# Antibody variants against a Sphingomonas recombinase domain

The target is a resolvase/invertase-type recombinase catalytic domain-containing protein from an unclassified Sphingomonas, possibly just one domain of it.

Target sequence: MRVAIYARYSTDKQERILIAVQNENARAYIRKQGWTEVSAHADEAISGAVIAKRPGMKALLASVDRSEVDLVLAG

Starting antibody Fv, numbered sequentially along each chain: VH: DVHLQESGPGLVKPSQSLSLTCYVTGYSITNYLYSTWIRQFPGNKLEWMGYISISGYTSYNPSLKNRISITRDTSKNQFFLKLNSVTAEDTASYYCAAGGYFGSNPLEYWGQGTTLTVSS VL: QIVLTQSPAIMSASPGEKVTLTCSASSTISSSALYWYQQKPGSSPKLWIYSASKLASGVPARFSGSGSGTSYSLTISSLEAEDGASYFCHQKHNSLWTFGGGTKLEIK

The two are predicted to dock like this:
């Protein structure tokens, strides 16, 4: 499996989930499965945001468009 | 549960354009990573024609370049094939296929196929 | 464009025999992007094996898939009469997808 990781984060310090923690959880799962990480993307969690305001999701979709990704793991 | 059905003219004259519609029920095409057209020639060979991705990006078989267009209407849950300047070599059974929600298979669901004959 | 070559084009075998179908790629592909489809006469292709080795839902356990790089195979450990069909490999390694030419498996 060629796997892309997608993380969302909040700038609210009291509710923040670090990108590094989300990425390490996904990477541990990828290693357990014997899969290959091909990219990692992140966006700030914004309610109601459109794709143009999510550069991480836009980059992820570009890799899907080129058939470079088999699975997306989201935190 | 998921069902795909091709619809088209059955017979087309050389030099005309072929237009096919894939009707999708049981699942929204906005949730498929790829919506795809495949054809099968007399003699059983399959040819990938192209896909339209979840973002609307298209990729086409280079052998069909400049003759093919794949589009969709997400509000109708349909996607379309147009093939211009057809010849007898375009006579085949045409399938629509879809799939690929995050780690799923890109051609998990297939229509039953529709036969197109190009004849003068 | 990555060419997938399946051989033989036609294979005959008897119930109970072990059968191996091959698919060779013109360049290295990710095994996760290699698929097998079964097609019976009058029907559309059905997903049979995904990620080179994983069985689709409802596929009998006598089927298996293996391979990496440029060499892939589908094996039937003990052939049954219902296994007579055409088998196609397919790749999505890049945005230019291809199918193999298919192997027609005939039951004797």
């Amino acid at each position: 499996m060629r796997v892309a990781i997608y993380a969302r984060y909040s700038t609210d310090k009291q509710e923040r989930i670090l990108i590094a923690v989300q990425n390490e959880n996904a990477r541990a799962y990828i290693r357990k499965q014997g899969w290959t990480e091909v990219s990692a993307h992140a966006d700030e969690a914004i309610s109601g945001a459109v794709i143009a305001k999510r550069p991480g999701m836009k980059a992820l979709l570009a890799s899907v468009d080129r058939s470079e990704v088999d699975l997306v793991l989201a935190g | 549960d998921v069902h795909l059905q091709e619809s088209g003219p059955g017979l087309v004259k050389p030099s005309q354009s072929l237009s096919l519609t894939c009707y999708v029920t049981g699942y929204s095409i906005t949730n498929y990573l790829y919506s795809t057209w495949i054809r099968q020639f007399p003699g059983n060979k399959l040819e990938w024609m192209g896909y339209i991705s979840i973002s609307g990006y298209t990729s086409y078989n280079p052998s069909l370049k400049n003759r093919i267009s794949i589009t969709r209407d997400t509000s109708k849950n349909q996607f379309f094939l147009k093939l211009n300047s057809v010849t007898a070599e375009d006579t085949a059974s045409y399938y629509c296929a879809a799939g690929g929600y995050f780690g799923s298979n890109p051609l998990e669901y297939w229509g039953q196929g529709t036969t197109l004959t190009v004849s003068s | 464009q990555i060419v997938l070559t399946q051989s033989p084009a036609i294979m005959s075998a008897s119930p109970g025999e072990k059968v191996t179908l091959t698919c060779s790629a013109s360049s290295t592909i990710s095994s996760s992007a290699l698929y097998w489809y079964q097609q019976k006469p009058g029907s559309s292709p059905k997903l049979w094996i995904y990620s080179a080795s994983k069985l689709a839902s409802g596929v009998p356990a006598r089927f298996s898939g293996s391979g990496s790089g440029t060499s892939y195979s589908l094996t039937i450990s003990s052939l049954e009469a219902e296994d007579g069909a055409s088998y196609f490999c397919h790749q999505k390694h890049n945005s230019l997808w291809t199918f193999g030419g298919g192997t027609k498996l005939e039951i004797k």

All structures and binding outcomes here are computer predictions, not measurements.

## CDR-H1 and target Val64

Q: Does heavy Tyr34Lys retain, exceed or fall short of the starting design's predicted binding?

A: It falls short. Heavy Tyr34 packs against target Val64 and hydrogen-bonds to its backbone. With lysine, the antibody has no reliable placement on the target. A flexible, charged side chain is probably a poor substitute for a ring beside valine.

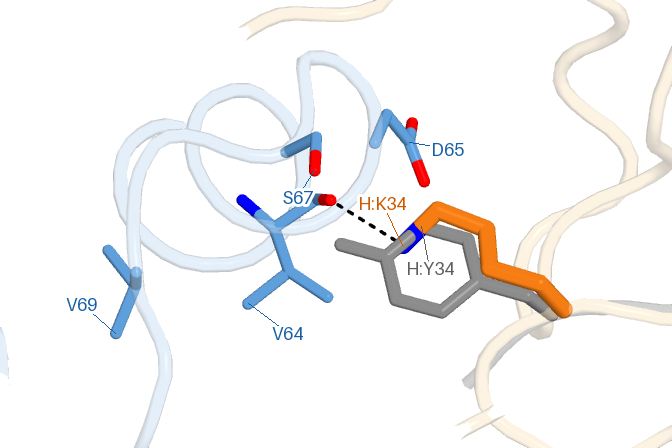
Heavy Tyr34Lys near target Val64 and Asp65, with the old side chain gray, the new one orange and target residues blue. In every panel, a dashed line is a polar contact in that particular model; the text counts only contacts that most of the models share.

Q: Is heavy Tyr34Trp a predicted upgrade over the running best?

A: Yes, it's an upgrade, and it becomes the running best. Tryptophan keeps both interactions with target Val64 and also packs against target Asp70. Heavy Leu33 gains target Val72, while light Asn94 loses a backbone hydrogen bond to target Ser67. The larger ring probably helps by covering more surface while still donating a hydrogen bond.

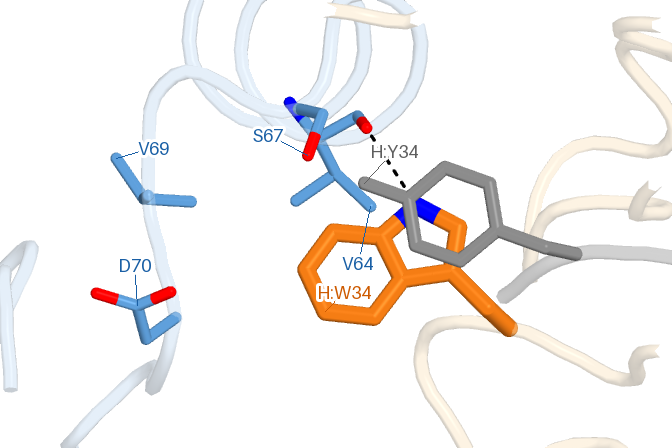
Heavy Tyr34Trp with target Val64, Ser67, Val69 and Asp70.

## CDR-H3 and the surrounding loops

Q: Would heavy Ser104Pro hurt how this binder sticks to the target?

A: Yes, it's predicted to hurt badly. The serine only grazes target Tyr29. Proline packs against target Met1, but light Ser51 loses its hydrogen bond to the Met1 backbone, and heavy Trp34 loses target Asp70. Proline's rigid backbone may reshape the loop at its neighbours' expense.

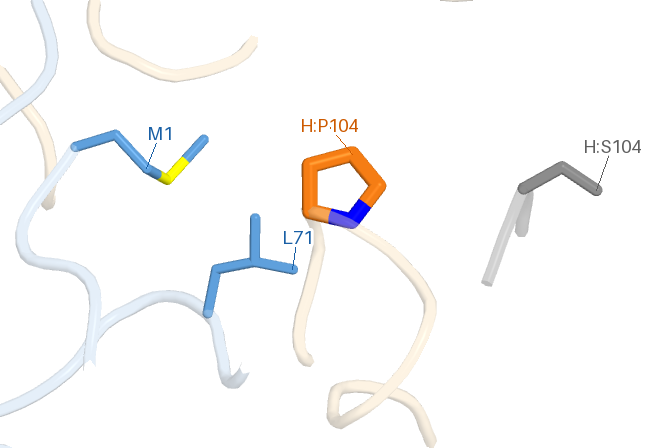
Heavy Ser104Pro near target Met1 and Leu71, with the old binder laid onto the new pose.

Q: Tighter or looser predicted binding after heavy Trp34Gln/Tyr57Arg and light Ser32Arg?

A: Much looser. In the running best, heavy Trp34 holds target Val64 and Asp70, heavy Tyr57 lies against target Asp65, and light Ser32 touches target Met1 and Arg2. The variant finds no convincing pose. Losing two rings could be responsible, as could placing arginine beside target Arg2.

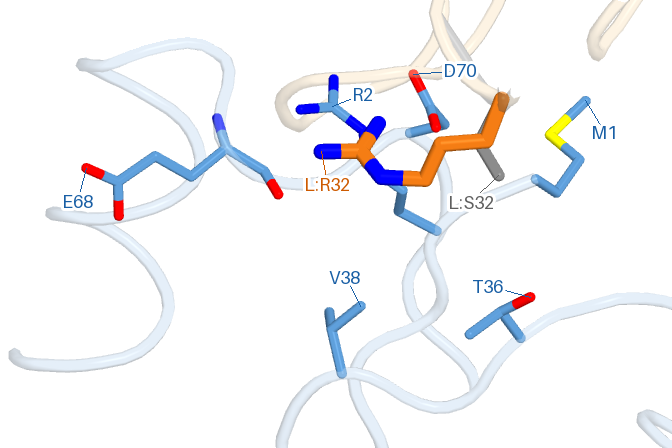
Light Ser32Arg near target Met1, Arg2 and Asp70, with the variant laid onto the earlier pose.

Q: Does heavy Trp34Tyr/Phe102Trp/Ser104Pro retain, exceed or fall short of the running best's predicted binding?

A: It falls short. Heavy Tyr34 keeps target Val64 but not Asp70. Heavy Phe102 packs against target Ala74, whereas the tryptophan here finds no lasting partner. Heavy Pro104 again touches target Met1, and light Ser51 again loses its bond there. That repetition casts suspicion on proline without isolating it.

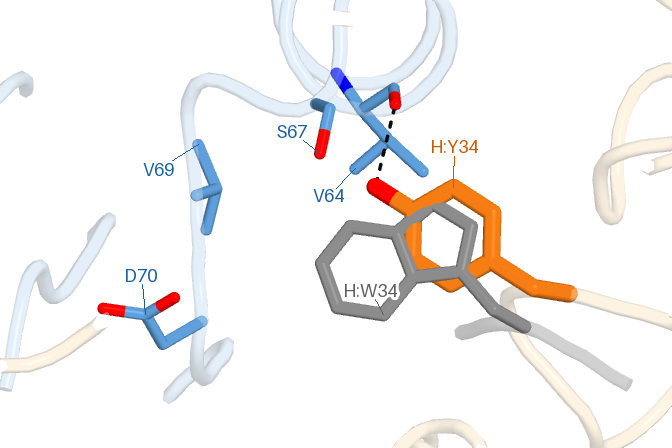
Heavy Trp34Tyr with target Val64, Ser67, Val69 and Asp70.

Q: Is heavy Tyr57Gly/Tyr101Asn with light Ser95Val a predicted upgrade?

A: No, it's a steep downgrade, with no dependable pose. Beforehand, heavy Tyr57 packs against target Asp65, heavy Tyr101 brushes target Asp70 through Val72, and light Ser95 meets target Arg66 through packing and a backbone hydrogen bond. Removing two rings may leave gaps, and branched valine may fit poorly.

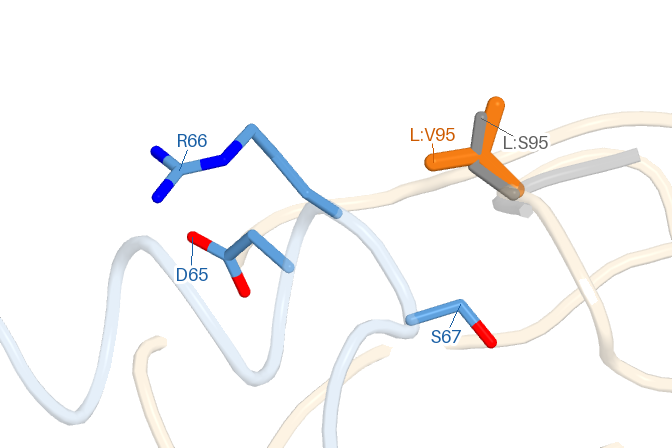
Light Ser95Val with target Asp65, Arg66 and Ser67.

## CDR-L3, CDR-H2 and their neighbours

Q: Would heavy Phe102Tyr with light Lys92Arg/His93Tyr hurt binding?

A: Yes, it's predicted to hurt. Light Arg92 forms a salt bridge with target Asp70 and hydrogen bonds to Ser67 and Val69, but sits near the like charge of target Arg2. Light Tyr93 keeps the backbone bond to Arg2 and adds packing. The pose shifts, however: heavy Tyr102 leaves target Ala74, and packing on target Met1, Asp70 and Val72 is lost elsewhere. New polar contacts apparently fail to compensate.

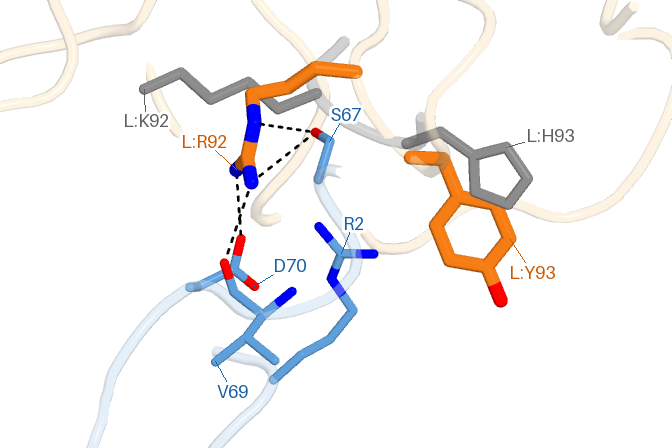
Light Lys92Arg/His93Tyr with target Arg2, Ser67, Val69 and Asp70.

Q: Tighter or looser predicted binding after heavy Tyr57Arg/Tyr101Trp and light Asn94Tyr?

A: Far looser, and the docking becomes uncertain. Arginine might seem to suit target Asp65, but it replaces a ring that packs there. Heavy Tyr101 only skims target Asp70 through Val72, as light Asn94 does target Arg66 and Ser67. Such faint contacts need not mean there is room for larger residues.

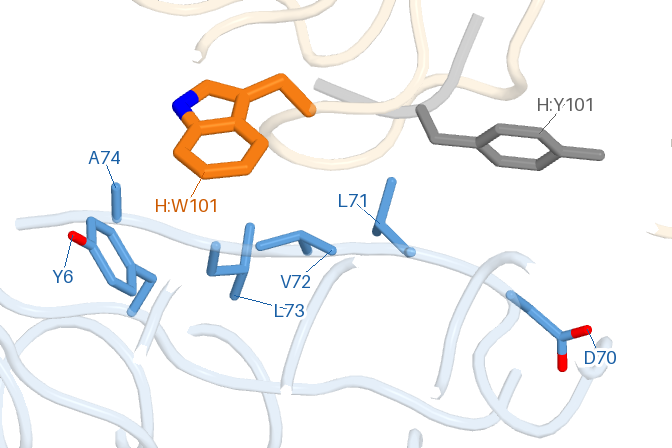
Heavy Tyr101Trp with target Tyr6 and Asp70 through Ala74.

Q: Does light Lys92Ser retain, exceed or fall short of the running best's predicted binding?

A: It falls short. Serine preserves the backbone hydrogen bonds to target Arg2 and Ser67, and heavy Phe102 even gains target Leu73, so the contacts don't explain the drop. Lysine's charge may matter, since it pairs with target Asp70 in the starting design.

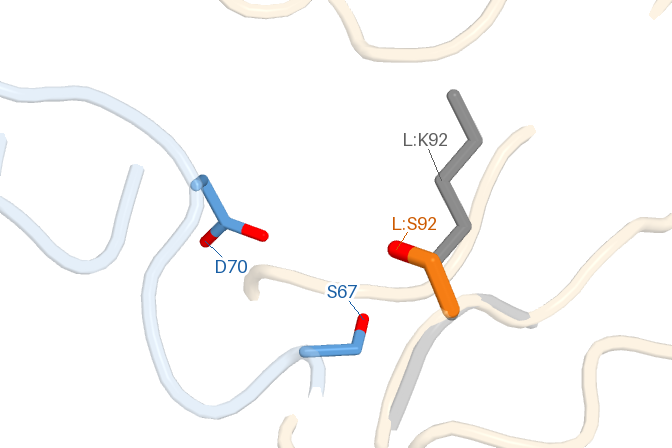
Light Lys92Ser with target Ser67 and Asp70.

Q: Is heavy Tyr51Phe/Tyr57Leu with light His93Gly a predicted upgrade?

A: No, it's a large downgrade, and no trustworthy pose emerges. Phenylalanine lacks the hydroxyl that heavy Tyr51 offers the target Asp65 backbone, and leucine replaces the ring against that same residue. Glycine may loosen the light-chain backbone that bonds to target Arg2. Their separate effects are unknown.

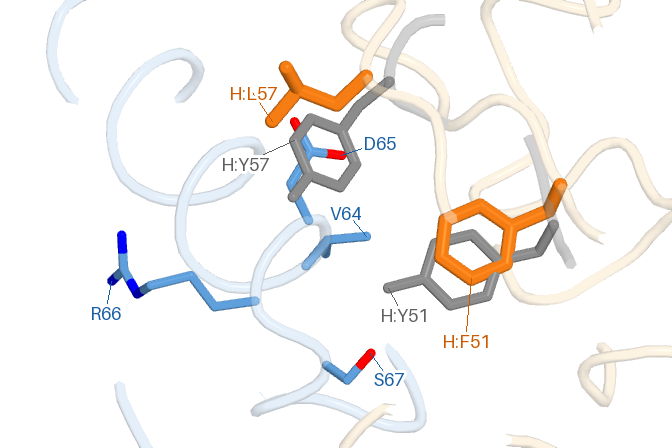
Heavy Tyr51Phe/Tyr57Leu with target Val64, Asp65, Arg66 and Ser67.

Q: Would heavy Ser55Tyr with light Ser32Met/Asn94His hurt binding?

A: Yes, it's predicted to hurt severely, leaving the antibody's position unresolved. Heavy Ser55 fits against target Leu61 and hydrogen-bonds to Asp65. Light Ser32 touches target Met1 and Arg2, and light Asn94 grazes target Arg66 and Ser67. All three replacements are larger, so crowding is plausible.

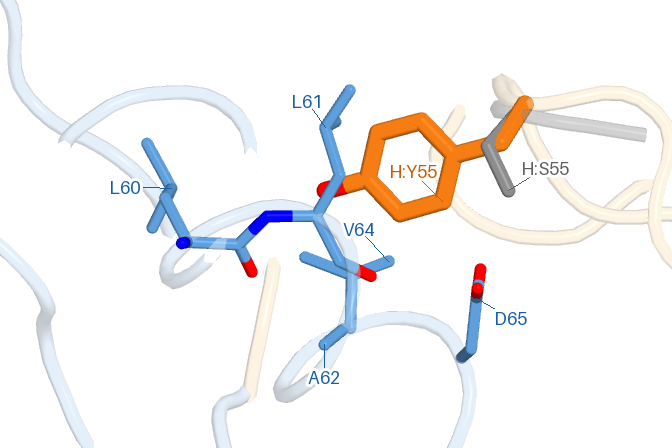
Heavy Ser55Tyr near target Leu61, Val64 and Asp65, with the variant laid onto the earlier pose.

Q: Tighter or looser predicted binding after light Trp97Tyr?

A: Much looser. Light Trp97 hydrogen-bonds to target Ser67, and this single mutation leaves no credible pose. Tyrosine is also an aromatic donor, but its hydroxyl sits differently from the indole NH. The site probably depends on tryptophan's particular geometry.

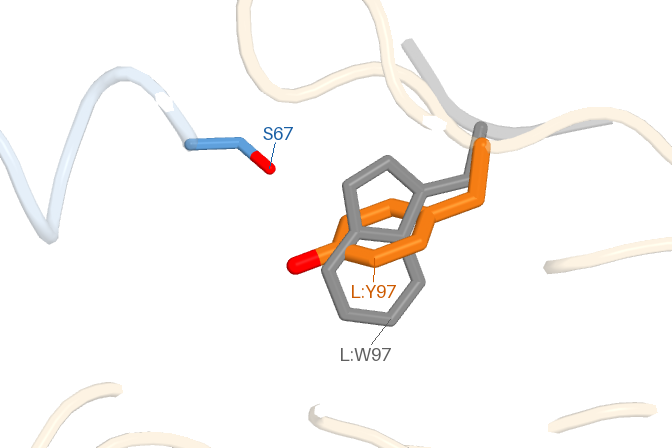
Light Trp97Tyr near target Ser67, with the variant laid onto the earlier pose.

## Around the target's strands and N-terminus

Q: Does heavy Gly103Thr retain, exceed or fall short of the running best's predicted binding?

A: It falls far short. The glycine has no persistent target contact, and threonine merely brushes target Asp70. Heavy Ser104 gains target Met1, but heavy Leu33 loses target Val72, heavy Trp34 loses Asp70, and light Ser51 loses its bond to Met1. Glycine probably permits a loop shape that threonine resists.

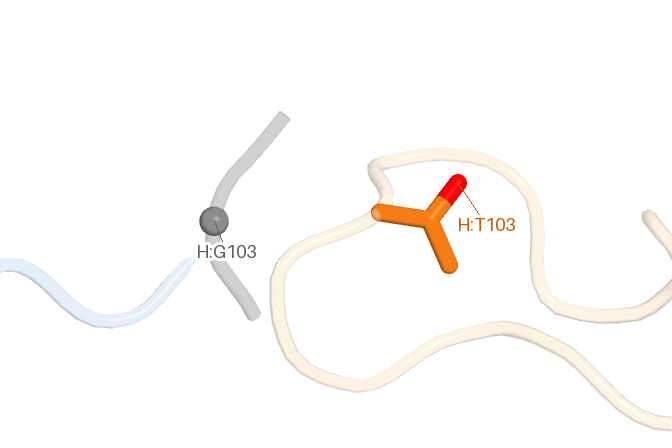
Heavy Gly103Thr, with the old binder laid onto the new pose and no target residue close enough to draw.

Q: Is heavy Ser53Gly with light Tyr35Phe/Tyr50Asn a predicted upgrade?

A: No, it's a major downgrade, with no settled pose. It removes two hydroxyls that bond to acidic residues: heavy Ser53 to target Asp65, and light Tyr35 to target Asp70. It also removes the framework ring, light Tyr50, that packs against target Met1. Any of these losses could contribute.

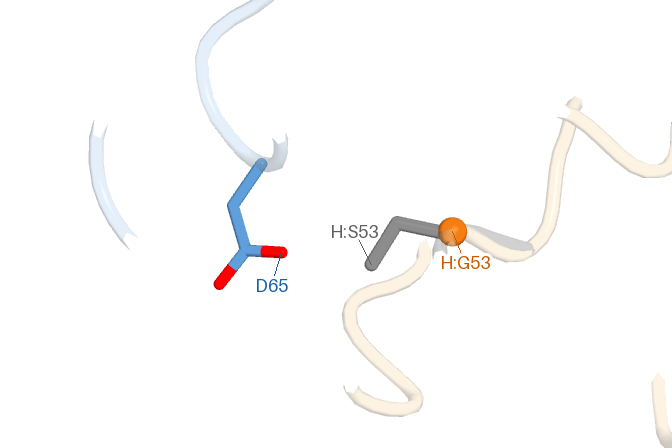
Heavy Ser53Gly near target Asp65, with the variant laid onto the earlier pose.

Q: Would heavy Tyr51Phe/Tyr57Lys with light Ser32Thr hurt binding?

A: Yes, it's predicted to hurt, though a pose survives. Heavy Phe51 loses the hydrogen bond to the target Asp65 backbone, and heavy Lys57 packs against Asp65 without forming a salt bridge. Light Thr32 keeps target Arg2 but loses Met1. Light Tyr50 gains a bond to target Trp35, while light His93 loses its bond to Arg2 and heavy Ser53 its packing on Asp65. The thinner grip around Asp65 may be part of the cost.

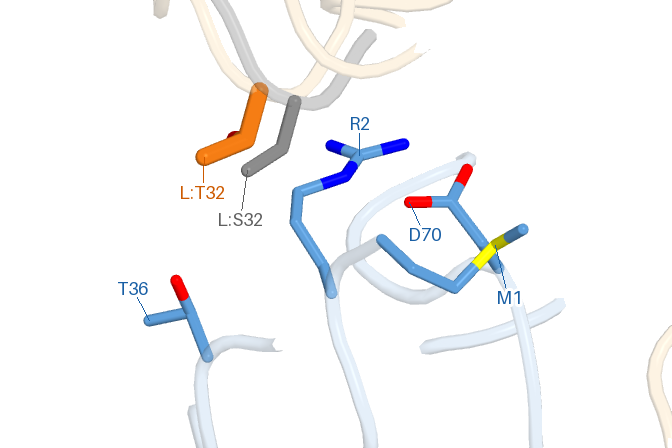
Light Ser32Thr with target Met1, Arg2, Thr36 and Asp70.

Q: Tighter or looser predicted binding after heavy Tyr101Trp/Phe102Ile and light Trp97His?

A: Far looser, with no clear placement. The variant enlarges heavy residue 101 beside target Asp70 through Val72, removes the ring against target Ala74, and replaces the hydrogen-bond partner of target Ser67. Light Trp97His is a suspect, given the result with tyrosine there, but it is never tested alone.

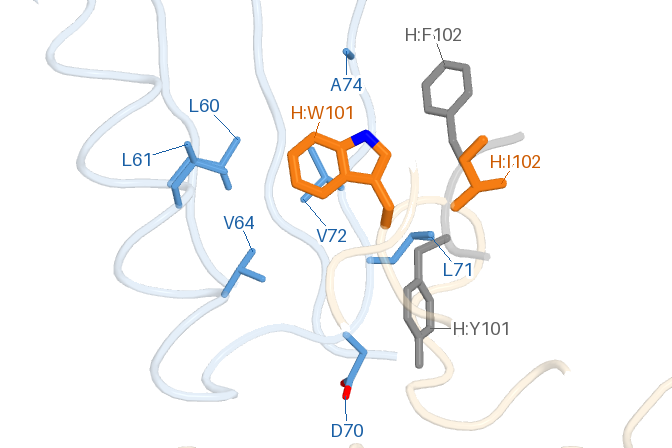
Heavy Tyr101Trp/Phe102Ile near target Leu60, Val64, Val72 and Ala74, with the variant laid onto the earlier pose.

Q: Does light Ser51Val retain, exceed or fall short of the running best's predicted binding?

A: It falls short. Serine hydrogen-bonds to the target Met1 backbone, whereas valine only packs against Met1. With no other contact changes, the missing hydroxyl is the likely cause.

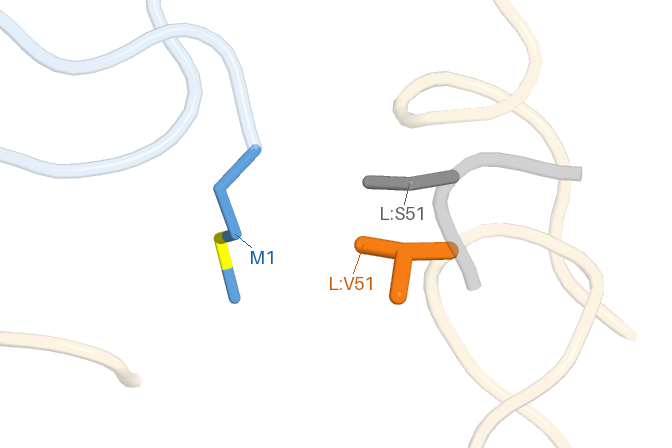
Light Ser51Val with target Met1.

Q: Is heavy Trp34Tyr/Phe102Trp/Glu108Asp a predicted upgrade?

A: Yes, it's an upgrade, and it becomes the running best. Where phenylalanine reaches only target Ala74, heavy Trp102 packs against target Tyr6, Met57, Leu60, Val72 and Ala74, a hydrophobic patch suited to a broad ring. Heavy Tyr34 gives up packing on target Asp70 but bonds to the backbones of both Val64 and Val69. Heavy Leu33 gains Val69 and Asp70, and heavy Tyr101 gains a backbone bond to Asp70, while heavy Ser53 loses packing on target Asp65.

Neither residue at heavy 108 makes steady target contact. The same two ring mutations fare worse with heavy Pro104 and Glu108, so seating the tryptophan seems to depend on the rest of the loop. No single mutation can take the credit.

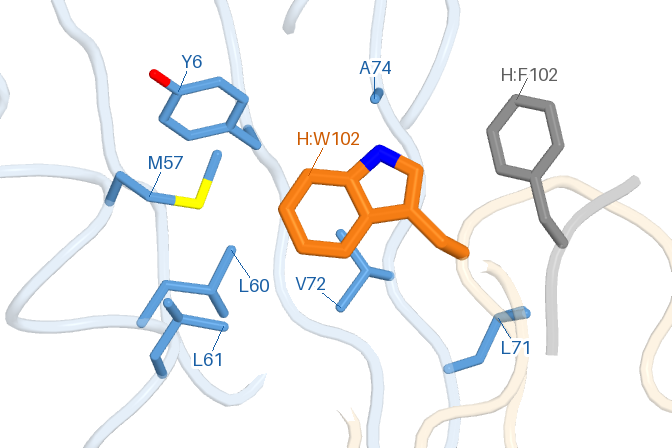
Heavy Phe102Trp with target Tyr6, Met57, Leu60, Val72 and Ala74.

## The whole interface

The best design overall carries heavy Phe102Trp/Glu108Asp, with heavy residue 34 back to its original tyrosine. Its predicted binding is far better than the starting design's, though confidence in the modelled interface is only moderate.

Final sequence: VH: DVHLQESGPGLVKPSQSLSLTCYVTGYSITNYLYSTWIRQFPGNKLEWMGYISISGYTSYNPSLKNRISITRDTSKNQFFLKLNSVTAEDTASYYCAAGGYWGSNPLDYWGQGTTLTVSS VL: QIVLTQSPAIMSASPGEKVTLTCSASSTISSSALYWYQQKPGSSPKLWIYSASKLASGVPARFSGSGSGTSYSLTISSLEAEDGASYFCHQKHNSLWTFGGGTKLEIK

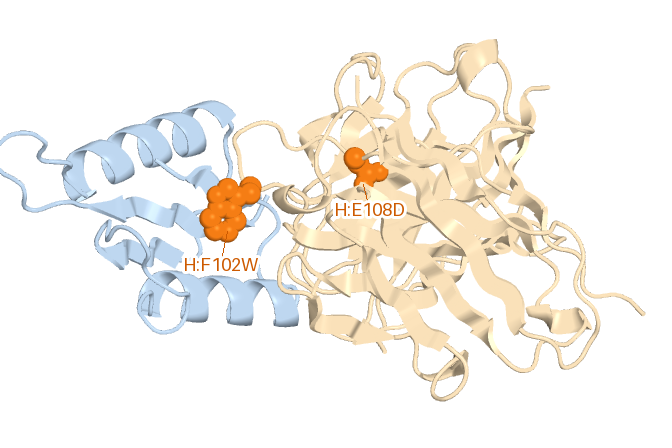
The final complex, with the target pale blue, the binder pale orange and side chains that differ from the start as orange spheres.

## What this target wants

The predictions favor a large aromatic at heavy 102, seated against target Tyr6, Met57, Leu60, Val72 and Ala74. Beside it, heavy Tyr101 and Gly103 pair with the target backbone at Asp70 and Val72, and heavy Leu33 covers target Val64 and Val69 through Val72. Heavy 34 suits a ring that can donate a hydrogen bond, either tyrosine or tryptophan.

They also favor keeping the polar contacts. Heavy Tyr51, Ser53 and Ser55 offer hydroxyls to target Asp65, with heavy Tyr57 packed alongside, and light Tyr35 bonds to target Asp70, although these positions are only varied in combinations. Single mutations support light Trp97 at target Ser67, light Ser51 at target Met1, and lysine over serine at light 92.

The predictions argue against lysine at heavy 34, threonine at heavy 103 and proline at heavy 104, and against trading a well-placed hydrogen bond for extra packing.